# Side-chain changes in an antibody Fv directed at a cupin domain

The target was a cupin type-2 domain-containing protein.

Target sequence: MPPAKINLAEKLNQFTEHWSPKIIAPYEDYQFKLAKLKGEFVWHSHPESDEAFLVLDGVLRLDFRDGSVSVGQGEMLVVPKGVEHKPSAEFPCQVMVLVRAGTVNTGNAPVSELTSDPTASI

Starting Fv, numbered sequentially along each chain: VH: QVQLVQSGAEVKKPGSSVKVSCKASGYTSSNYFVHWVRQAPGQGLEWMGEILPAFGLTDYNQRFKGRVTITADESTSTAYMELSSLRSEDTAVYYCARDDGTVRDVLSIWGQGTLVTVSS VL: DIVMTQTPLSLSVTPGQPASISCRSSQSLLSDLGKQALHWYLQKPGQSPQLLIYEASNRFSGVPDRFSGSGSGTDFTLKISRVEAEDVGVYYCMQSYHVRYTFGQGTKLEIK

Predicted complex (target, then binder):
């Protein structure tokens, strides 16, 4: 049997939570995740994983301590492990994320039980 | 099904503050924004702000600049809206609202509303 | 802020006749993935608002098929094919394109 393809738009229609990445596929010890973003998140870092963002809809702004980058549809950016960043989106934004399995979306920042489930998949 | 139940009506004097509560019942394990919307007598709907309880992330309508504070207590599934330095123009019904998990960024679930009357 | 303008502000309709309400936004509400961030609500007398139409044209669960929405970009229309007594109330459009939501002024529908 050939591997099943994944339709990103169909997966995006399966959840409505913001700032709550959902696993859509494994990639070795990393995972592809989809996330819906709006407003400003918190400053955080991921000490054990790079974090790639690929923007599917809207514009993601990433603030760093020494500058900011806006990432639009069809663009991507990789945040190296250990680099502190603050994501935000003035307009609702949809992204694909690639991170190491088990990575918590808030990294070293405080999180609730409901939003820290790195195993949530769709 | 999530239901939103708000605190009861309040009568306040100008210059004071009011804090309205919004308790979610039913399924509440999802991380969703809670919104506050007000409606003055005979007037339309006005969005006041929102909170994402899991992270305490807020955004506010700038018309209220510094007078509105939205908070949440996850242990009780309750969001709060506090409006300070009350004026007679703040007499309104205050609603909390959120989506029901099927369509994002819509207000499909509404509380019953809380009447706040500000009179001198 | 995105300004939402409704017309008319008041509408009197004979039962069984159609009704149409317009909503215009100060900027496009179309996302890169083709979603229209425009929604319609009805507030019946003495009640909280209820969602009717989401993303311009999709009826919310339980909404009768006499309600329909259309439009794109900046111009949107809510239609009621055959107005009934229970449709009385105030209709609002709302945008969720921006993180800070805004509503239209409302359109009061009455039966004459």
């Amino acid at each position: 049997m050939p591997p099943a393809k994944i339709n990103l738009a169909e997966k995006l229609n399966q959840f409505t939570e913001h700032w709550s990445p959902k696993i859509i596929a494994p990639y070795e010890d990393y995972q592809f995740k989809l996330a819906k973003l709006k407003g400003e998140f918190v400053w955080h870092s991921h000490p054990e994983s790079d974090e790639a963002f690929l923007v599917l809809d809207g514009v993601l702004r990433l603030d760093f301590r020494d500058g900011s980058v806006s990432v639009g549809q069809g663009e991507m950016l990789v945040v190296p492990k250990g680099v502190e960043h603050k994501p935000s989106a003035e307009f609702p934004c949809q992204v694909m994320v690639l991170v190491r399995a088990g990575t918590v979306n808030t990294g070293n920042a405080p999180v609730s039980e409901l939003t820290s489930d790195p195993t949530a998949s769709i | 099904q999530v239901q939103l139940v708000q605190s009861g009506a309040e009568v306040k004097k100008p210059g004071s503050s009011v804090k309205v509560s919004c308790k979610a019942s039913g399924y509440t394990s999802s991380n969703y924004f809670v919104h506050w919307v007000r409606q003055a007598p005979g007037q339309g709907l006005e969005w006041m702000g929102e909170i994402l309880p899991a992270f305490g992330l807020t955004d506010y309508n700038q018309r209220f600049k510094g007078r509105v504070t939205i908070t949440a207590d996850e242990s009780t599934s309750t969001a709060y809206m506090e409006l300070s330095s009350l004026r007679s123009e703040d007499t309104a019904v205050y609603y909390c609202a959120r989506d029901d998990g099927t369509v994002r960024d819509v207000l499909s679930i509404w509380g019953q509303g809380t009447l706040v009357t500000v009179s001198s | 802020d995105i300004v939402m303008t409704q017309t008319p502000l008041s509408l009197s309709v004979t039962p069984g006749q159609p009704a149409s309400i317009s909503c215009r936004s100060s900027q496009s509400l179309l996302s890169d993935l083709g979603k229209q961030a425009l929604h319609w609500y009805l507030q019946k007398p003495g009640q909280s608002p209820q969602l009717l139409i989401y993303e311009a044209s999709n009826r919310f669960s339980g909404v009768p098929d006499r309600f329909s929405g259309s439009g794109s970009g900046t111009d949107f229309t809510l239609k009621i094919s055959r107005v009934e007594a229970e449709d009385v109330g105030v209709y609002y459009c709302m945008q969720s394109y921006h993180v800070r939501y805004t509503f239209g002024q409302g359109t009061k529908l009455e039966i004459k």

All structures and binding outcomes described here came from prediction, and none was measured.

## 1. Heavy-chain F55N/G101E

Under heavy-chain F55N/G101E, predicted binding was worse than that of the starting design, which served as the first template. Heavy-chain Phe55, in CDR-H2, had rested against target Trp19, Phe41, Asn105 and Thr106, while the backbone of Gly101, in CDR-H3, had hydrogen-bonded to target Thr16. The mutant could not be placed reliably on the target, so its contacts were unknown. Asparagine probably offered too little nonpolar surface to the target's aromatic rings, and glutamate may have restricted a backbone that glycine left flexible, but the two effects could not be separated.

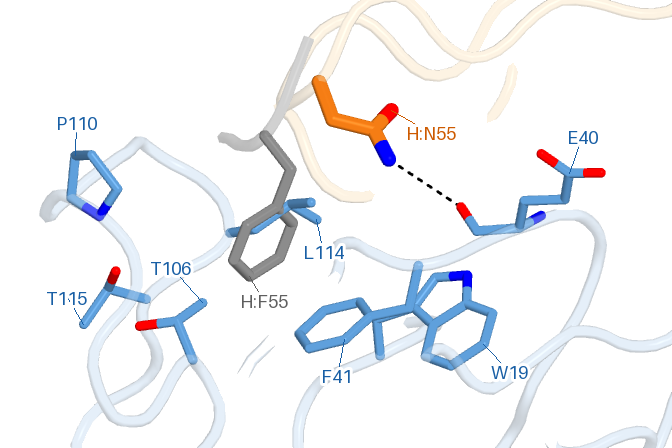
Heavy-chain F55N beside target Trp19, Phe41 and Thr106, with the old side chain in gray, the new one in orange and target residues in blue. Each close-up shows one of several predicted models, with close polar atoms joined by dashes; a bond that most other predictions lack is treated as absent in the text.

## 2. Heavy-chain F55N/V103H

Modeling suggested that heavy-chain F55N/V103H loosened binding relative to the template. Heavy-chain Val103, in CDR-H3, had only grazed target Thr16, so it had little direct contact to lose, although a larger, polar histidine might have disturbed the loop. No dependable complex emerged. Loss of the heavy-chain Phe55 ring was a plausible cause shared with the first mutant, though F55N was not examined alone.

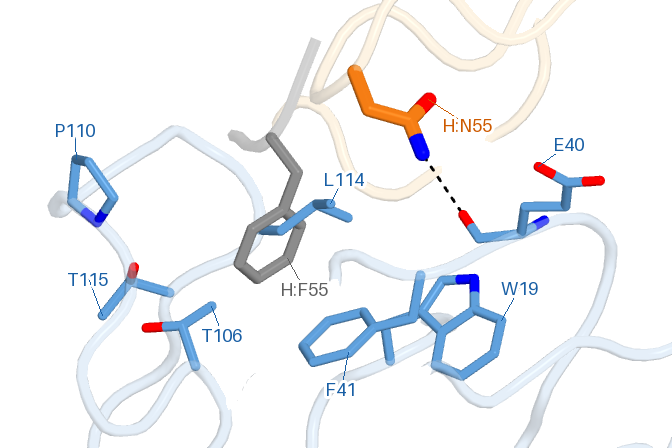
Heavy-chain F55N among target Trp19, Phe41, Thr106 and Thr115.

## 3. Heavy-chain F55Y and light-chain D32F

With heavy-chain F55Y and light-chain D32F, predicted affinity was diminished versus the template. Light-chain Asp32, in CDR-L1, had lain against target Asp57 and Gln73, hydrogen-bonding through its backbone to Asp57 and through its side chain to the backbone of target Gly58. Phenylalanine removed a negative charge close to target Asp57, but it also removed the group that bonded to Gly58. Tyrosine at heavy-chain position 55 kept the ring and added a hydroxyl. The light-chain change was chemically the more drastic, but the mutant's binding mode was uncertain and neither change was isolated.

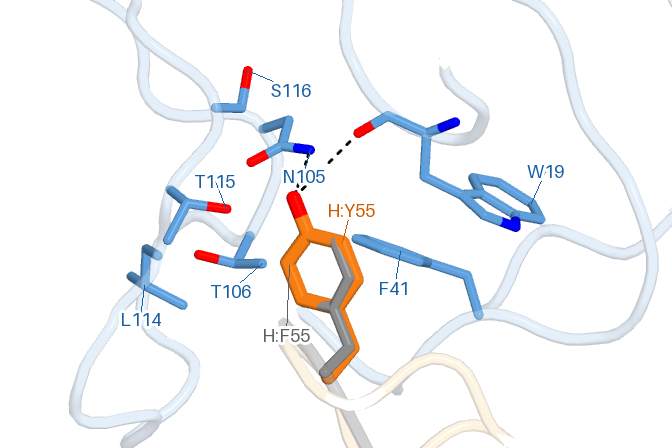
Heavy-chain F55Y near target Trp19, Phe41, Asn105 and Ser116.

## 4. Light-chain H98R

Light-chain H98R, compared with the template, was predicted to reduce affinity. His98, in light-chain CDR-L3, had hydrogen-bonded to target Glu90 and packed against both Glu90 and Phe91. Arginine might seem a natural partner for glutamate, yet the mutant had no well-defined bound position. The compact imidazole ring may have combined hydrogen bonding and packing at a distance that a long, flexible side chain could not easily match.

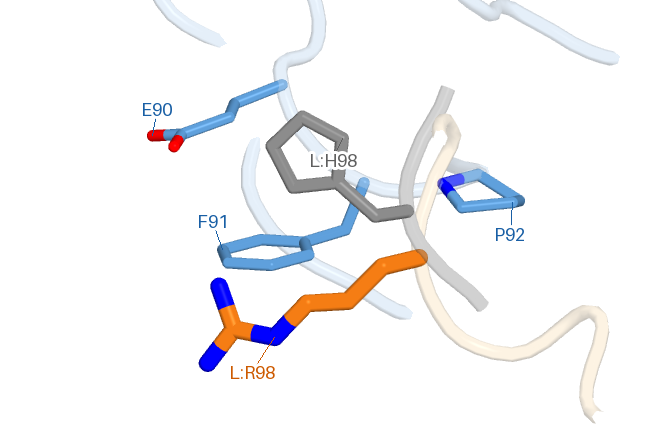
Light-chain H98R beside target Glu90, Phe91 and Pro92.

## 5. Heavy-chain F33E

Under heavy-chain F33E, computed binding was worse than the template's. Phe33, in heavy-chain CDR-H1, had lain against target His18 and Lys38. Glutamate could in principle have paired with that lysine, but there was no reliable model to show such a bridge. It gave up a broad packing surface and added acid near a lysine already paired with heavy-chain Glu50 and Asp105, and either effect could have contributed.

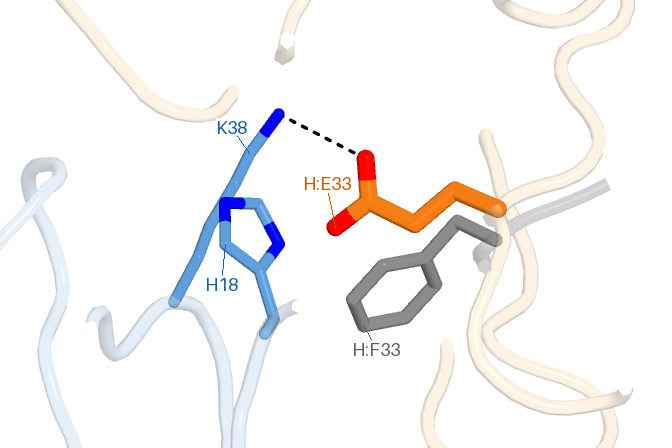
Heavy-chain F33E with target His18 and Lys38.

## 6. Heavy-chain S29G

The calculations suggested that heavy-chain S29G loosened binding versus the template. Ser29, in heavy-chain CDR-H1, had made no persistent contact with the target, and the mutant's placement was unresolved, so contacts did not explain the result. Glycine may have made the loop more mobile.

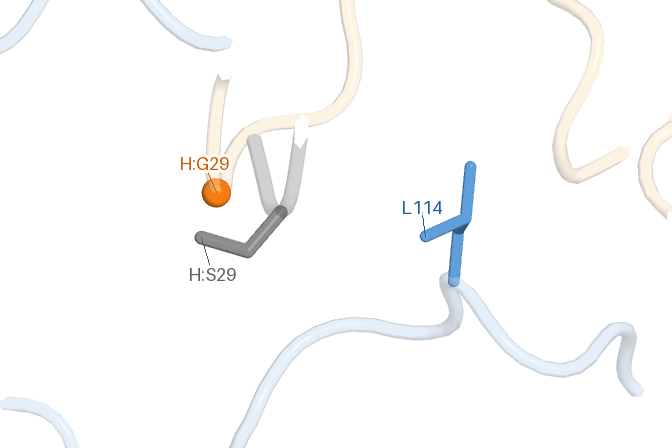
Heavy-chain S29G shown with target Leu114.

## 7. Heavy-chain S29I/F33L

For heavy-chain S29I/F33L, expected affinity fell below that of the template. Isoleucine put a branched, nonpolar group at a position that had no stable target partner, while leucine replaced the ring that had met target His18 and Lys38. The new contacts could not be established. Taken with F33E, the result was consistent with a need for a flat aromatic face at heavy-chain position 33, although S29I could also have been responsible.

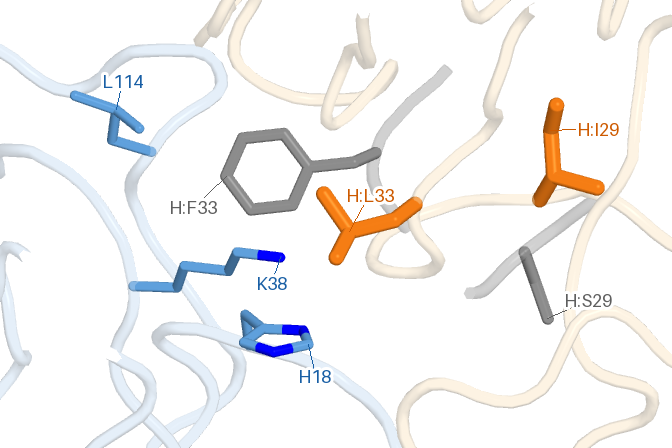
Heavy-chain S29I/F33L with target His18, Lys38 and Leu114.

## 8. Heavy-chain N31H and light-chain V99I

Heavy-chain N31H with light-chain V99I was predicted to enhance affinity over the template. Heavy-chain Asn31, in CDR-H1, had only brushed target Glu17 and His18. Histidine there packed against target Glu17, Ser20 and Ser116 and formed a backbone-to-backbone hydrogen bond with His18. In CDR-L3, light-chain Ile99 preserved valine's packing against target Lys38 and Glu90 and its backbone bond to Glu90, while also reaching Phe91.

Both larger side chains appeared to fill available space, though their separate contributions were unknown. This mutant became the template.

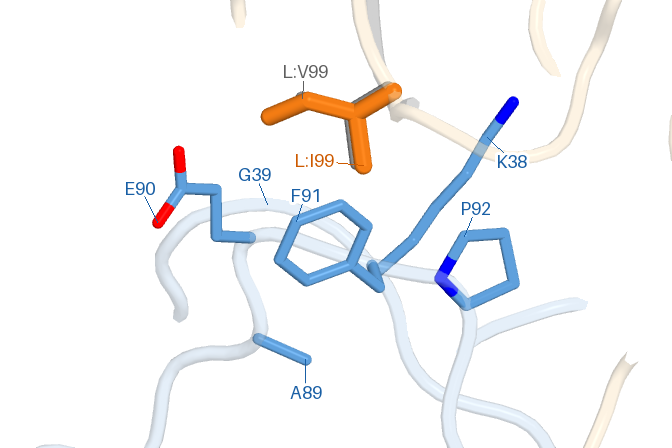
Light-chain V99I among target Lys38, Glu90 and Phe91.

## 9. Heavy-chain L57F and light-chain Y97F

Under heavy-chain L57F and light-chain Y97F, predicted binding was far worse than that of the new template. Heavy-chain Leu57, in CDR-H2, had fitted against target Trp19, Glu40 and Phe41, and light-chain Tyr97, in CDR-L3, against target Phe91. No credible bound arrangement was obtained. A rigid phenyl ring may have crowded the space that leucine occupied. The tyrosine hydroxyl had no identified bond to the target, but a cost from its removal could not be excluded.

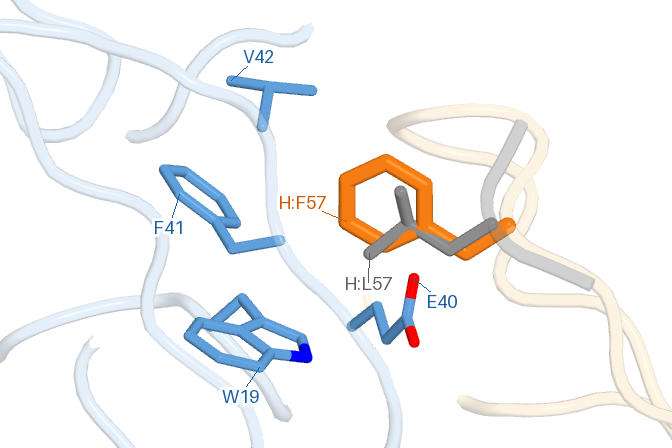
Heavy-chain L57F beside target Trp19, Glu40 and Phe41.

## 10. Heavy-chain E50R and light-chain K35R

Modeling suggested that heavy-chain E50R with light-chain K35R greatly loosened binding relative to the template. Heavy-chain Glu50, in CDR-H2, had formed a salt bridge with target Lys38, and light-chain Lys35, in CDR-L1, had hydrogen-bonded to target Asn13. K35R conserved the charge, whereas E50R replaced an attraction with a likely repulsion. The charge reversal was therefore the more probable cause, although the changes were made together and the mutant's interface remained undefined.

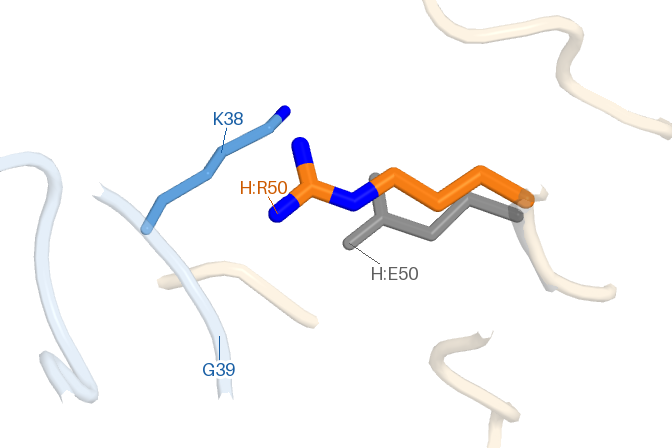
Heavy-chain E50R, laid onto the template's pose, with target Lys38 and Gly39.

## 11. Heavy-chain H31N and light-chain D32F

With heavy-chain H31N and light-chain D32F, computed affinity was sharply diminished versus the template. The reversion removed the histidine that had packed against target Glu17, Ser20 and Ser116, and D32F again removed the side chain that bonded to target Gly58. The complex was too uncertain to interpret, but contacts may have weakened on both chains at once. Both mutants carrying D32F had now fared poorly, which suggested, without proving, that the aspartate was useful despite the nearby target Asp57.

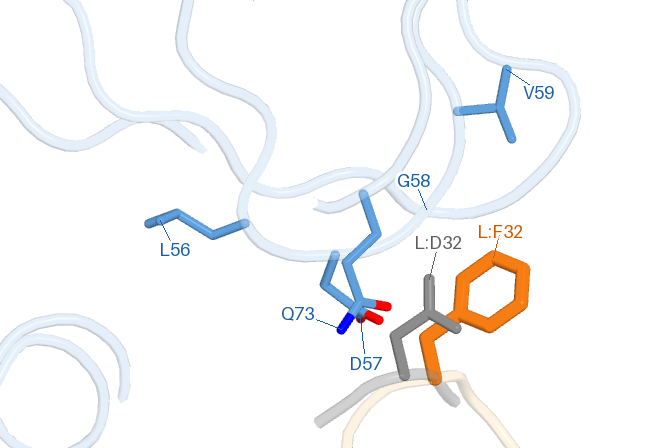
Light-chain D32F near target Asp57, Gly58 and Gln73.

## 12. Heavy-chain Y32I/F55Y

Heavy-chain Y32I/F55Y, compared with the template, was predicted to enhance affinity. Heavy-chain Tyr55 retained the template's packing against target Trp19, Phe41, Thr106 and Thr115, and added hydrogen bonds to target Asn105 and the backbone of Trp19. In CDR-H1, heavy-chain Tyr32 had contacted target Thr16 and Glu17, whereas isoleucine touched only Glu17.

The interface also shifted elsewhere. Heavy-chain Ser29 met target Glu17, heavy-chain Asp99 hydrogen-bonded to target Thr16, and the backbone of light-chain Leu33 bonded to target Asp57. Heavy-chain Gly101 and Asp105 lost their hydrogen bonds to target Thr16 and His18, respectively, and heavy-chain Leu57 lost contact with target Glu40.

The new hydroxyl plausibly satisfied polar groups at the rim of an aromatic patch. If so, the third mutant had probably suffered from light-chain D32F, although the templates differed and Y32I may have contributed here. Both changes were carried into the template.

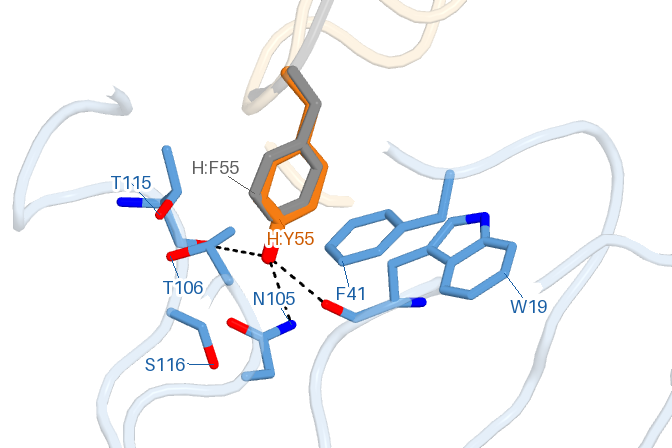
Heavy-chain F55Y among target Trp19, Phe41, Asn105, Thr106 and Thr115.

## 13. Heavy-chain R104V

Under heavy-chain R104V, predicted binding was better than the template's. Arg104, in heavy-chain CDR-H3, had stretched across target Thr16, His18, Lys36 and Gln94, bringing its positive charge close to Lys36. Valine touched only target Thr16. Heavy-chain Asp99 gained packing against that threonine, and light-chain Ser31 gained a hydrogen bond to target Asp57 as the backbone of light-chain Leu33 lost its own. Relief of charge repulsion probably outweighed the lost packing, so a smaller contact surface was not necessarily a disadvantage. The change was kept in the template.

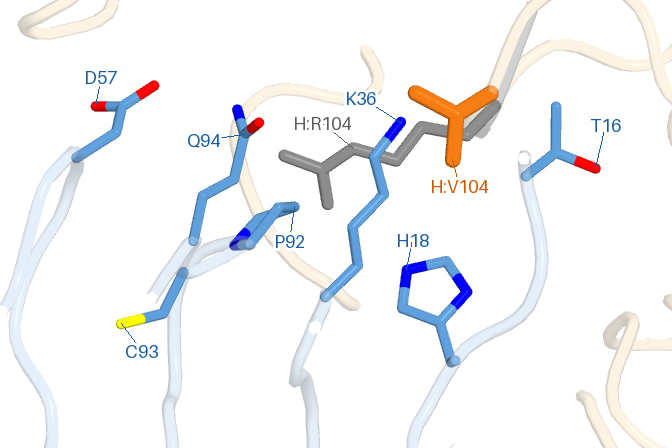
Heavy-chain R104V with target Thr16, His18, Lys36 and Gln94.

## 14. Heavy-chain F33E/L52Y

The calculations suggested that heavy-chain F33E/L52Y greatly loosened binding versus the template. Heavy-chain Phe33 had still rested against target His18 and Lys38, and Leu52, in heavy-chain CDR-H2, against target Trp19. The mutant yielded no trustworthy complex. F33E had already been unfavorable alone and probably was again. Tyrosine may also have crowded the tryptophan, but its own effect was not determined.

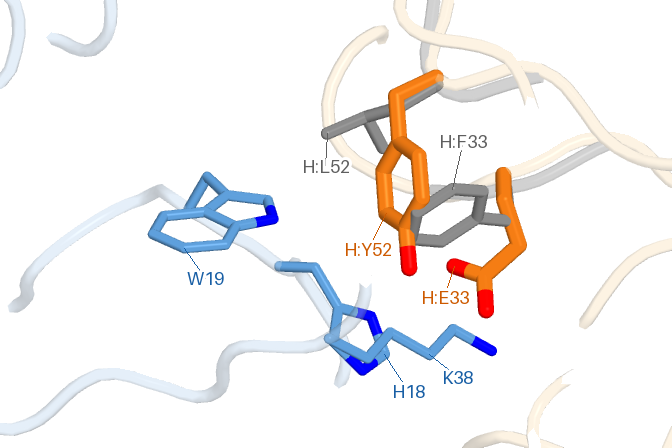
Heavy-chain F33E/L52Y, laid onto the template's pose, with target His18, Trp19 and Lys38.

## The resulting design and the target's preferences

Mutant 13 was the best design, with predicted binding far better than at the start and a confidently modeled interface. It carried heavy-chain N31H/Y32I/F55Y/R104V and light-chain V99I.

Final sequence: VH: QVQLVQSGAEVKKPGSSVKVSCKASGYTSSHIFVHWVRQAPGQGLEWMGEILPAYGLTDYNQRFKGRVTITADESTSTAYMELSSLRSEDTAVYYCARDDGTVVDVLSIWGQGTLVTVSS VL: DIVMTQTPLSLSVTPGQPASISCRSSQSLLSDLGKQALHWYLQKPGQSPQLLIYEASNRFSGVPDRFSGSGSGTDFTLKISRVEAEDVGVYYCMQSYHIRYTFGQGTKLEIK

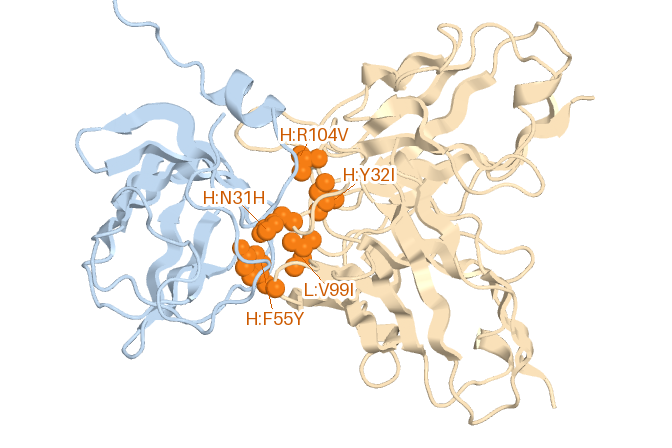
The whole final complex, with the target in pale blue, the binder in pale orange and side chains that differ from the start as orange spheres.

On this site, formed mostly by loops, the predictions favored close packing supported by well-placed polar groups. Target Trp19 and Phe41 were best served by heavy-chain Tyr55, with leucines at 52 and 57. Target Lys38 was met by the acidic heavy-chain Glu50 and Asp105, the ring of heavy-chain Phe33 and a hydrogen bond from light-chain Tyr101. Along target Thr16 to Ser20, the preferred heavy-chain combination included Ser29, His31, Ile32, Asp99 and a small, uncharged Val104. Light-chain Tyr97, His98 and Ile99 covered target Glu90 and Phe91, while the polar light-chain Ser31 and Asp32 engaged target Asp57 and Gly58.

Single changes argued against arginine at heavy-chain position 104, near target Lys36, or at light-chain position 98, and against heavy-chain Glu33 and Gly29. Less directly, from paired changes, the predictions also disfavored removing the ring at heavy-chain position 55, enlarging the neighboring leucines, directing positive charge at target Lys38, and replacing light-chain Asp32 with phenylalanine.